# Fitting a minibinder to a DUF5082 domain

How do you bind a surface where oily and charged side chains lie side by side? Hydrocarbon must be covered without crowding it, and burying a polar group without a partner carries a cost. That was the problem posed by this site on a DUF5082 domain-containing protein from Bacillota, formed by helices and a loop. The binder was a two-helix miniprotein of 78 residues.

The target sequence: MGRAEIQAEINEINQSISSLTTEIDKFVEIKKSLTSFPTTISYVLVSDENIKSGYNLAGKKYSEQTTSEQELLKNLKRDFNTKIDNVSEKVSKKIQELEEEKSDLAIRKFLLGIDLLATKE

The starting binder: DRIEELRRAIRRLERKYRKAMRKARKLFRQLKALDDDDELLIEIHMFVVSMWAKIERIYRIQMARLEMLLKEAEEDDQ

Folding the sequences together gives this model.
């Protein structure tokens, strides 16, 4: 392989690494958005001290309704967190696969660089 | 003042809802920046749609209760 052919392959590898870097960055940003999504939507009627203490929801009617609504929100939060964890893990695996591909190309580029130094034509 | 405390709670809940919805829209934009044919991207898209629906439901449940309490407080103040 002559110098011109070695340099052309290096240029193609550089383009591929740049494309992979961009794709990795996009998946990293998606993962950040998934993990930073507010999964704690507080139940204001109980978590806000002014509402809780000032508007005593005593009595069977309001107490049962409040408890039921809190359980609904707790269940939704749990389902939400589970789904975020599952999808986030799949995104992490995709990032790892892309990083491995990028690493393989970087090794190939390094070896071609040595070949280039050894080639006189 | 009970009425003003309830009004503040309603405004606070609305801000939390808007923040959550902005994050959901950001995810939609990030997904559109990638190839839509990827099975993982389709799965993430479906998840975001479901997430948006659940946030809407949580917001509606709490807002309805706060509005009811506000109405009761306004009637008691007469």
């Amino acid at each position: 392989m002559g110098r011109a052919e070695i340099q052309a392959e290096i240029n193609e590898i550089n383009q591929s690494i740049s494309s992979l870097t961009t794709e990795i960055d996009k998946f990293v940003e998606i993962k950040k958005s998934l993990t930073s999504f507010p999964t704690t939507i507080s139940y204001v009627l109980v978590s806000d001290e002014n509402i809780k203490s000032g508007y005593n929801l005593a009595g069977k009617k309001y107490s049962e309704q409040t408890t039921s609504e809190q359980e609904l929100l707790k269940n939704l939060k749990r389902d939400f967190n589970t789904k975020i964890d599952n999808v986030s893990e799949k995104v992490s695996k995709k990032i790892q696969e892309l990083e491995e591909e990028k690493s393989d190309l970087a090794i190939r580029k390094f070896l071609l660089g040595i070949d280039l130094l050894a080639t006189k034509e | 003042d009970r009425i003003e405390e309830l009004r503040r709670a309603i405004r606070r809940l609305e801000r939390k809802y808007r923040k959550a919805m902005r994050k959901a829209r950001k995810l939609f934009r990030q997904l559109k920046a990638l190839d839509d044919d990827d099975e993982l991207l389709i799965e993430i898209h479906m998840f975001v749609v479901s997430m948006w629906a659940k946030i809407e439901r949580i917001y509606r449940i709490q807002m309805a209760r706060l509005e009811m309490l506000l109405k009761e407080a306004e009637e008691d103040d007469q």

All the structures and binding effects here came from computational prediction, not from laboratory experiments. At each step, a script edited the best design so far, which we will call the incumbent. Edited positions always belong to the binder.

## Along the two binder helices

We began with L41→M/M51→V. Binder L41 rested against target F27, and M51 against target F37 and F80. The pair scored level with the incumbent and was set aside. Methionine found no stable partner at 41, while valine still reached both rings, so this pocket apparently tolerated a shorter hydrophobe.

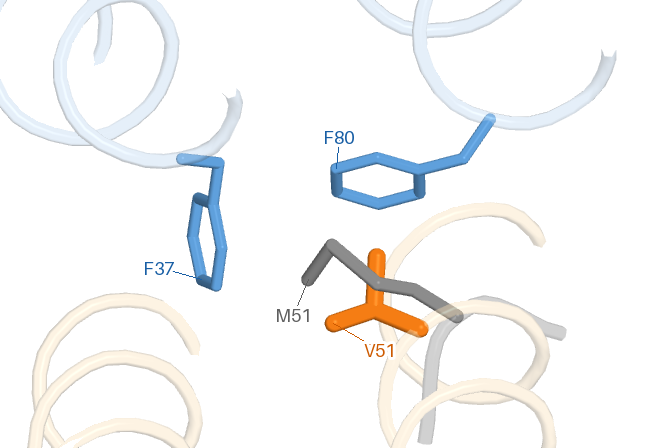
Binder edit M51→V beside target F37 and F80, with the old side chain gray, the new one orange and the target residues blue. Here and below, any dashes link polar atoms that lie close in one sampled model; the text follows the consensus of the predictions, so the two can differ.

Next came L27→N/R65→Y. L27 lay on target I30 and L34, while R65 touched target L45, hydrogen-bonded to T66 and formed a salt bridge with E69. The modelled interaction got weaker, and the incumbent stayed. Asparagine only grazed target S33, and tyrosine lay against target Y62 and Q65. Either the lost hydrophobic cover at 27 or an awkward ring at 65 could have been responsible.

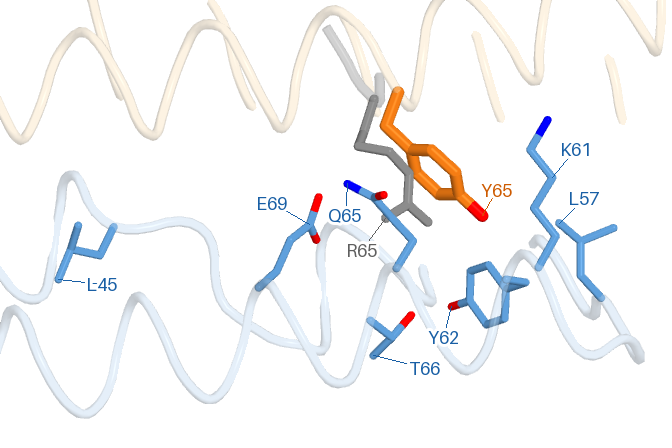
R65→Y among target L45, Y62, Q65, T66 and E69.

In K16→L/Q62→R, both original residues made hydrogen bonds: K16 to target S42, and Q62 to the target backbone at S42 and V44. Predicted binding hardly moved, so neither edit was kept. Leucine had no lasting contact, and arginine merely brushed the target. Why losing those bonds cost so little was unclear.

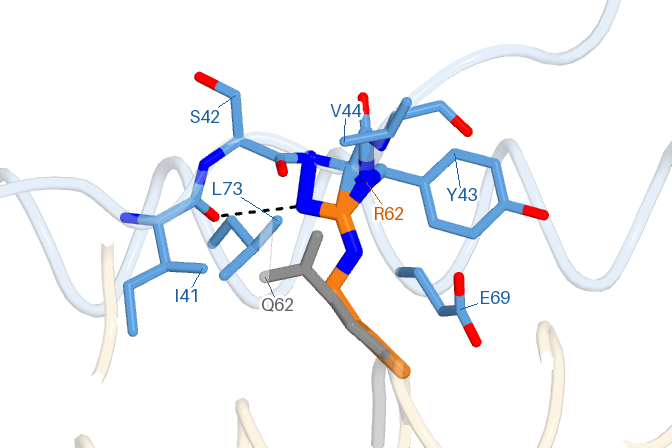
Q62→R near target S42, Y43, V44, E69 and L73.

F47→Q/R57→K replaced a ring nestled among target L34, K83, I84 and V87, and an arginine that just reached target L72. Affinity was expected to stay much the same, and the incumbent stood. Glutamine hydrogen-bonded to target K83 and still touched V87, while lysine met target L76. A ring at 47 seemed dispensable.

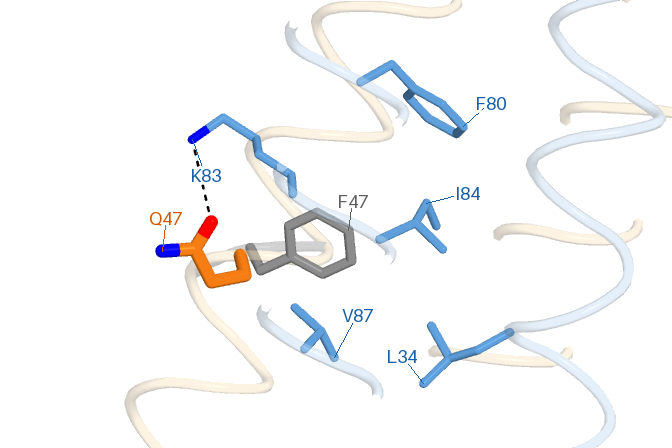
F47→Q with target L34, F80, K83, I84 and V87.

With L6→M/I58→V, the residues in question were L6, on target I51, and I58, on target I41, L73 and L76. This variant scored alongside the incumbent without displacing it. Methionine retained target I51, and valine sat on target L72 and L73. Both positions remained hydrophobic, which may explain the tolerance.

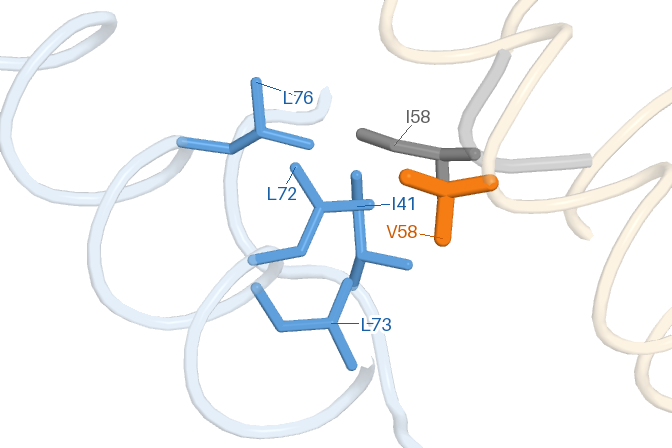
I58→V beside target I41, L72, L73 and L76.

## The aromatic patch and its lysine border

Step six was E5→S/I55→M. E5 leaned on target N50, and I55 on target F37 and I41. The pair was predicted to improve binding and became the incumbent. Serine hydrogen-bonded to target N50, while methionine kept target I41 and reached F80. An unbranched, flexible chain may have suited that hydrophobic patch, though the new hydrogen bond could equally have supplied the gain.

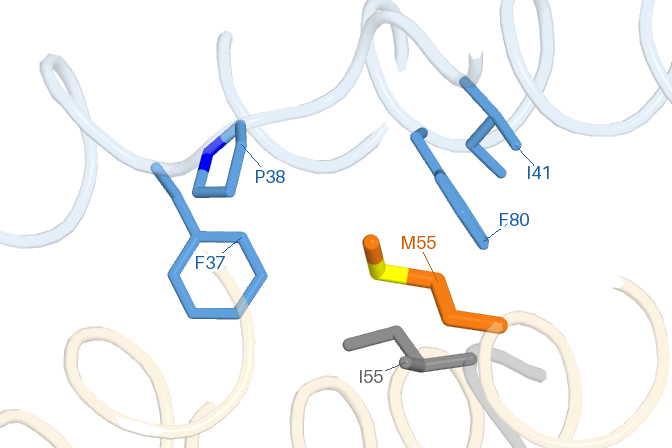
I55→M among target F37, P38, I41 and F80.

On that background came L27→M/K54→V. L27 now contacted target F37, and the hydrocarbon stem of K54 lay across target L76 and F80. The modelled interaction was essentially unchanged, and the edits were dropped. Methionine spread over target S33, L34 and F37, while valine touched only F80. A gain may have offset a loss, or both may have mattered little.

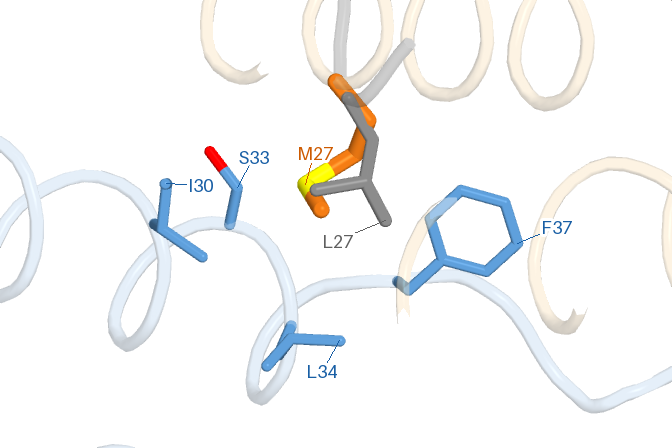
L27→M against target I30, S33, L34 and F37.

R2→H/E43→L exchanged an arginine that skimmed target G54 and L57, and a glutamate that formed salt bridges with target K83 and K90. It scored below the incumbent and was discarded. Histidine remained peripheral, and leucine scarcely reached target K90. The likelier cause was the loss of a negative charge between the lysines.

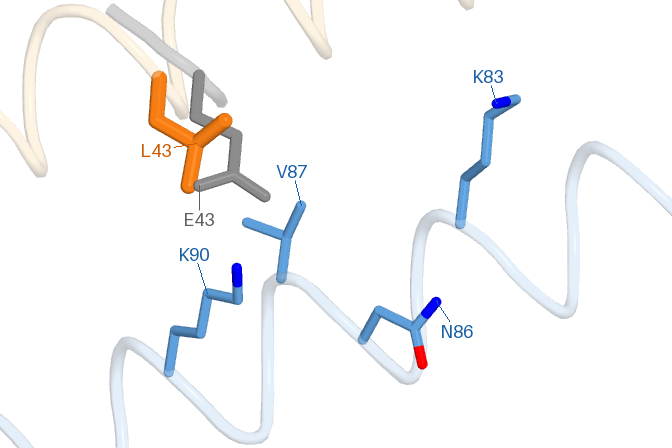
E43→L near target K83, N86, V87 and K90.

Then we had R2→E/F47→W, with R2 still at the fringe and F47 against target F80, K83 and I84. These edits were expected to reduce affinity and went no further. Glutamate made no persistent contact. Tryptophan touched target L34, K83, I84 and V87, but binder L34 lost its hold on target F27. The larger ring may have pushed the helices out of position, although the charge reversal at 2 could also have contributed.

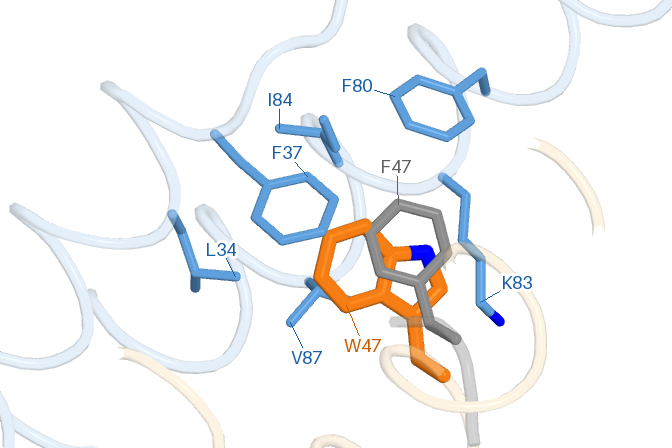
F47→W among target L34, F37, F80, K83, I84 and V87.

## The middle and ends of the second helix

L40→K/R65→F altered opposite ends of this helix. L40 covered target V91 and the stems of K90 and K94. R65 paired with target E69 and hydrogen-bonded to Y55, T66 and the backbone of Y62. The modelled interaction got far weaker, leaving the incumbent in place. Lysine gave up that packing for a salt bridge with target E97. Phenylalanine lay against target Y55, Y62 and E69 but could offer no hydrogen bonds. Both a charge on a hydrophobic patch and a ring among polar groups plausibly hurt.

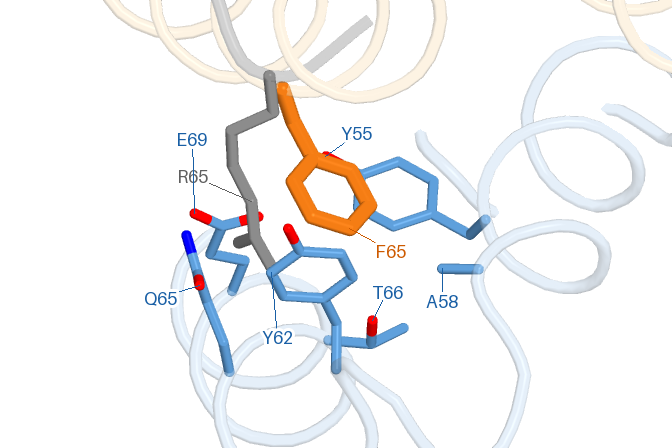
R65→F near target Y55, Y62, Q65, T66 and E69, with the old binder laid onto the new pose.

F47→L/L69→M followed. F47 sat on target F80, K83 and I84, and L69 on target Y55. The variant scored above the incumbent and took its place. Leucine fitted against target K83, I84 and V87, methionine kept Y55, and binder V48 now reached target F37. Given the glutamine and tryptophan variants, a compact hydrophobe may have suited 47, though the edit at 69 could share the credit.

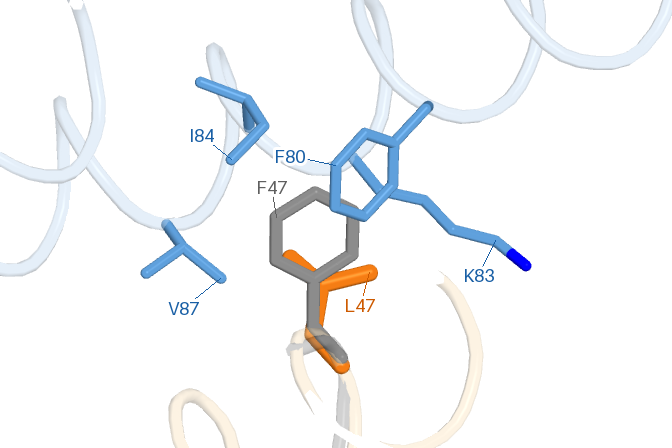
F47→L beside target F80, K83, I84 and V87.

L47→F/R65→E put the ring back in place of the leucine on target K83, I84 and V87, and replaced the arginine paired with target E69. The combination was predicted to impair binding and was not kept. Phenylalanine traded target V87 for L34. Glutamate hydrogen-bonded to target Y55 but sat close to the like charge of E69. Bulk or repulsion could explain the decline; this step could not separate them.

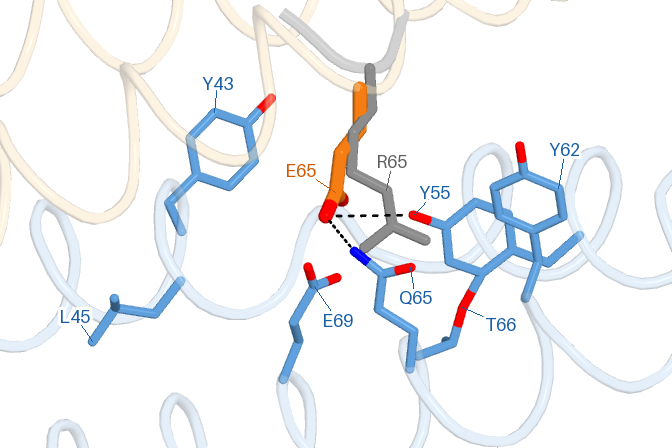
R65→E with target L45, Y55, Y62 and E69.

## The target loop and the region around target Y55

Step thirteen was R12→F/L41→V. R12 made only glancing contact with target D48, and L41 lay on target F27. This pair was expected to enhance affinity greatly and became the incumbent. Phenylalanine settled onto S42 and V44 of the target loop, and binder L13 joined it there. Valine retained target F27. Covering the loop with hydrophobic side chains was the more evident explanation, although neither edit was tested alone.

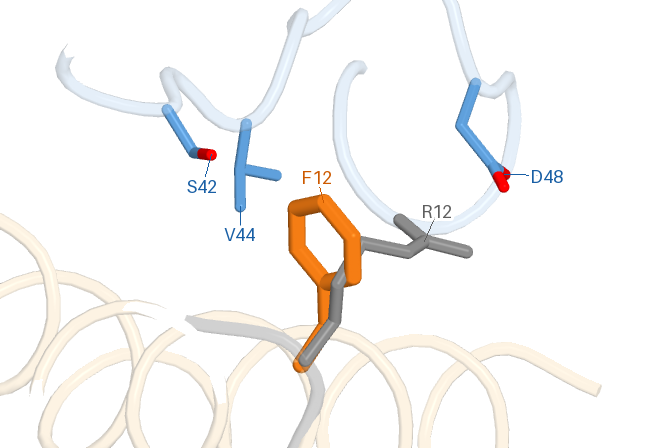
R12→F near target S42, V44 and D48.

In R2→L/R65→E, R2 was just within reach of target G54, while R65 bonded to target Y55 and E69. The modelled interaction held steady, and the incumbent remained. Leucine picked up target I51, and glutamate only grazed target L45 and Y55. The salt bridge thus looked dispensable here, which cast more suspicion on the restored ring in step twelve.

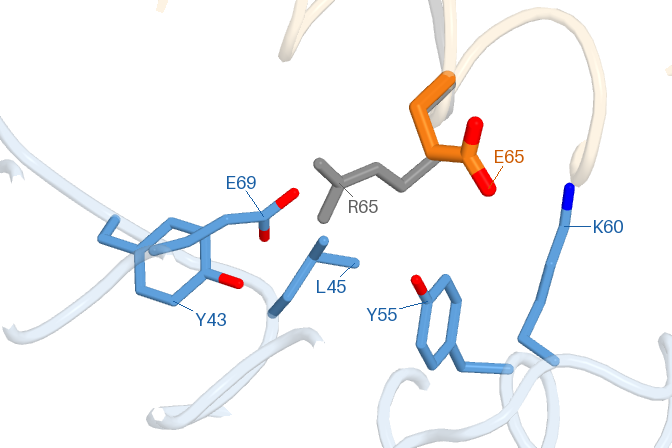
R65→E near target Y43, L45, Y55 and E69.

R65→Q/E72→F removed the same bonds to target Y55 and E69, along with a glutamate that had no regular partner. It scored about even with the incumbent and was left behind. Glutamine made only faint contact, and phenylalanine found nothing to rest on. Position 65 apparently tolerated flexible polar residues in this design, even without a positive charge.

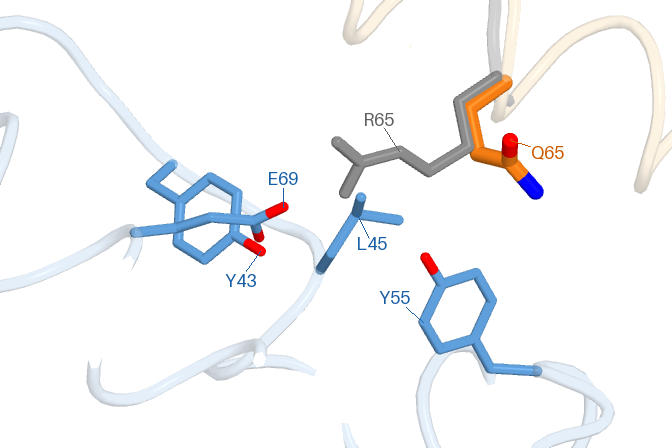
R65→Q beside target Y43, L45, Y55 and E69.

## The edges of the interface

D38→E/E43→A changed two acids. D38 paired with target K94 while lying near the like charge of E23, and E43 touched target V87 and paired with K90. The modelled interaction got weaker, so the incumbent stayed. Glutamate at 38 reproduced the old contacts, but alanine at 43 lost hold of the target. As in step eight, removing the acid at 43 seemed the probable cause.

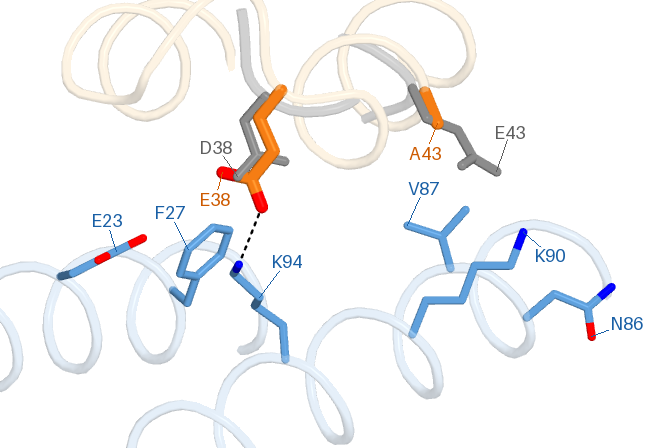
D38→E/E43→A with target E23, V87, K90 and K94.

D1→S/R2→L concerned the binder's tip, where D1 brushed target N50 and R2 brushed G54. No real change in binding was predicted, and the edits were not adopted. Serine stayed marginal, while leucine lay on target I51 and G54. Packing at this exposed end apparently added little.

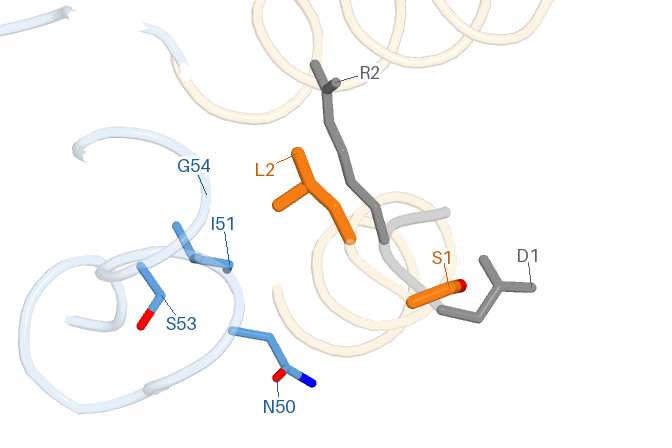
D1→S/R2→L near target N50, I51, S53 and G54.

## What this target wants

The best design came from step thirteen and carried E5→S/R12→F/L41→V/F47→L/I55→M/L69→M. It scored far above the start, with a confidently predicted interface.

Its sequence: DRIESLRRAIRFLERKYRKAMRKARKLFRQLKALDDDDELVIEIHMLVVSMWAKMERIYRIQMARLEMMLKEAEEDDQ

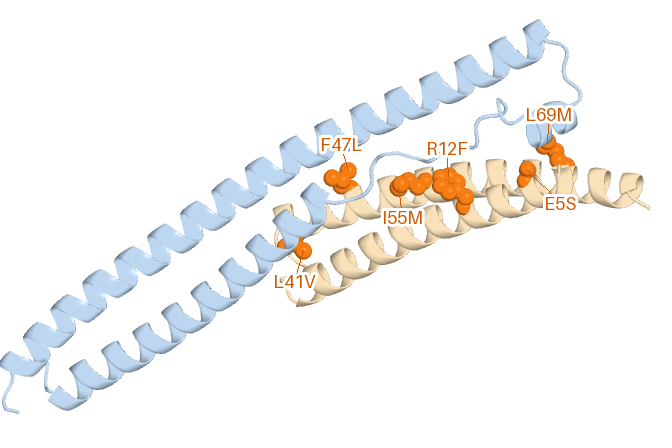
The final complex, with the target pale blue, the binder pale orange and the side chains that differ from the start as orange spheres.

The predictions favored a long hydrophobic stripe. Binder L27, M51 and M55 covered target F37, with the methionines also reaching F80. Binder L40 lay on target V91 and V41 on target F27, while binder F12 and L13 covered S42 and V44 of the target loop. At binder 47, facing target I84 and V87, leucine appeared preferable to an aromatic ring.

Along the border, the models favored glutamate at binder 43 to meet target K90, and accommodated a small hydrogen-bonding residue at 5 beside target N50. Binder 65 kept its arginine, although other flexible polar residues were tolerated in the final background.

The edits to avoid, by these predictions, were rings at 47 or 65, asparagine at 27, lysine at 40 and loss of the acid at 43. Because edits always came in pairs, each of these preferences remains an inference.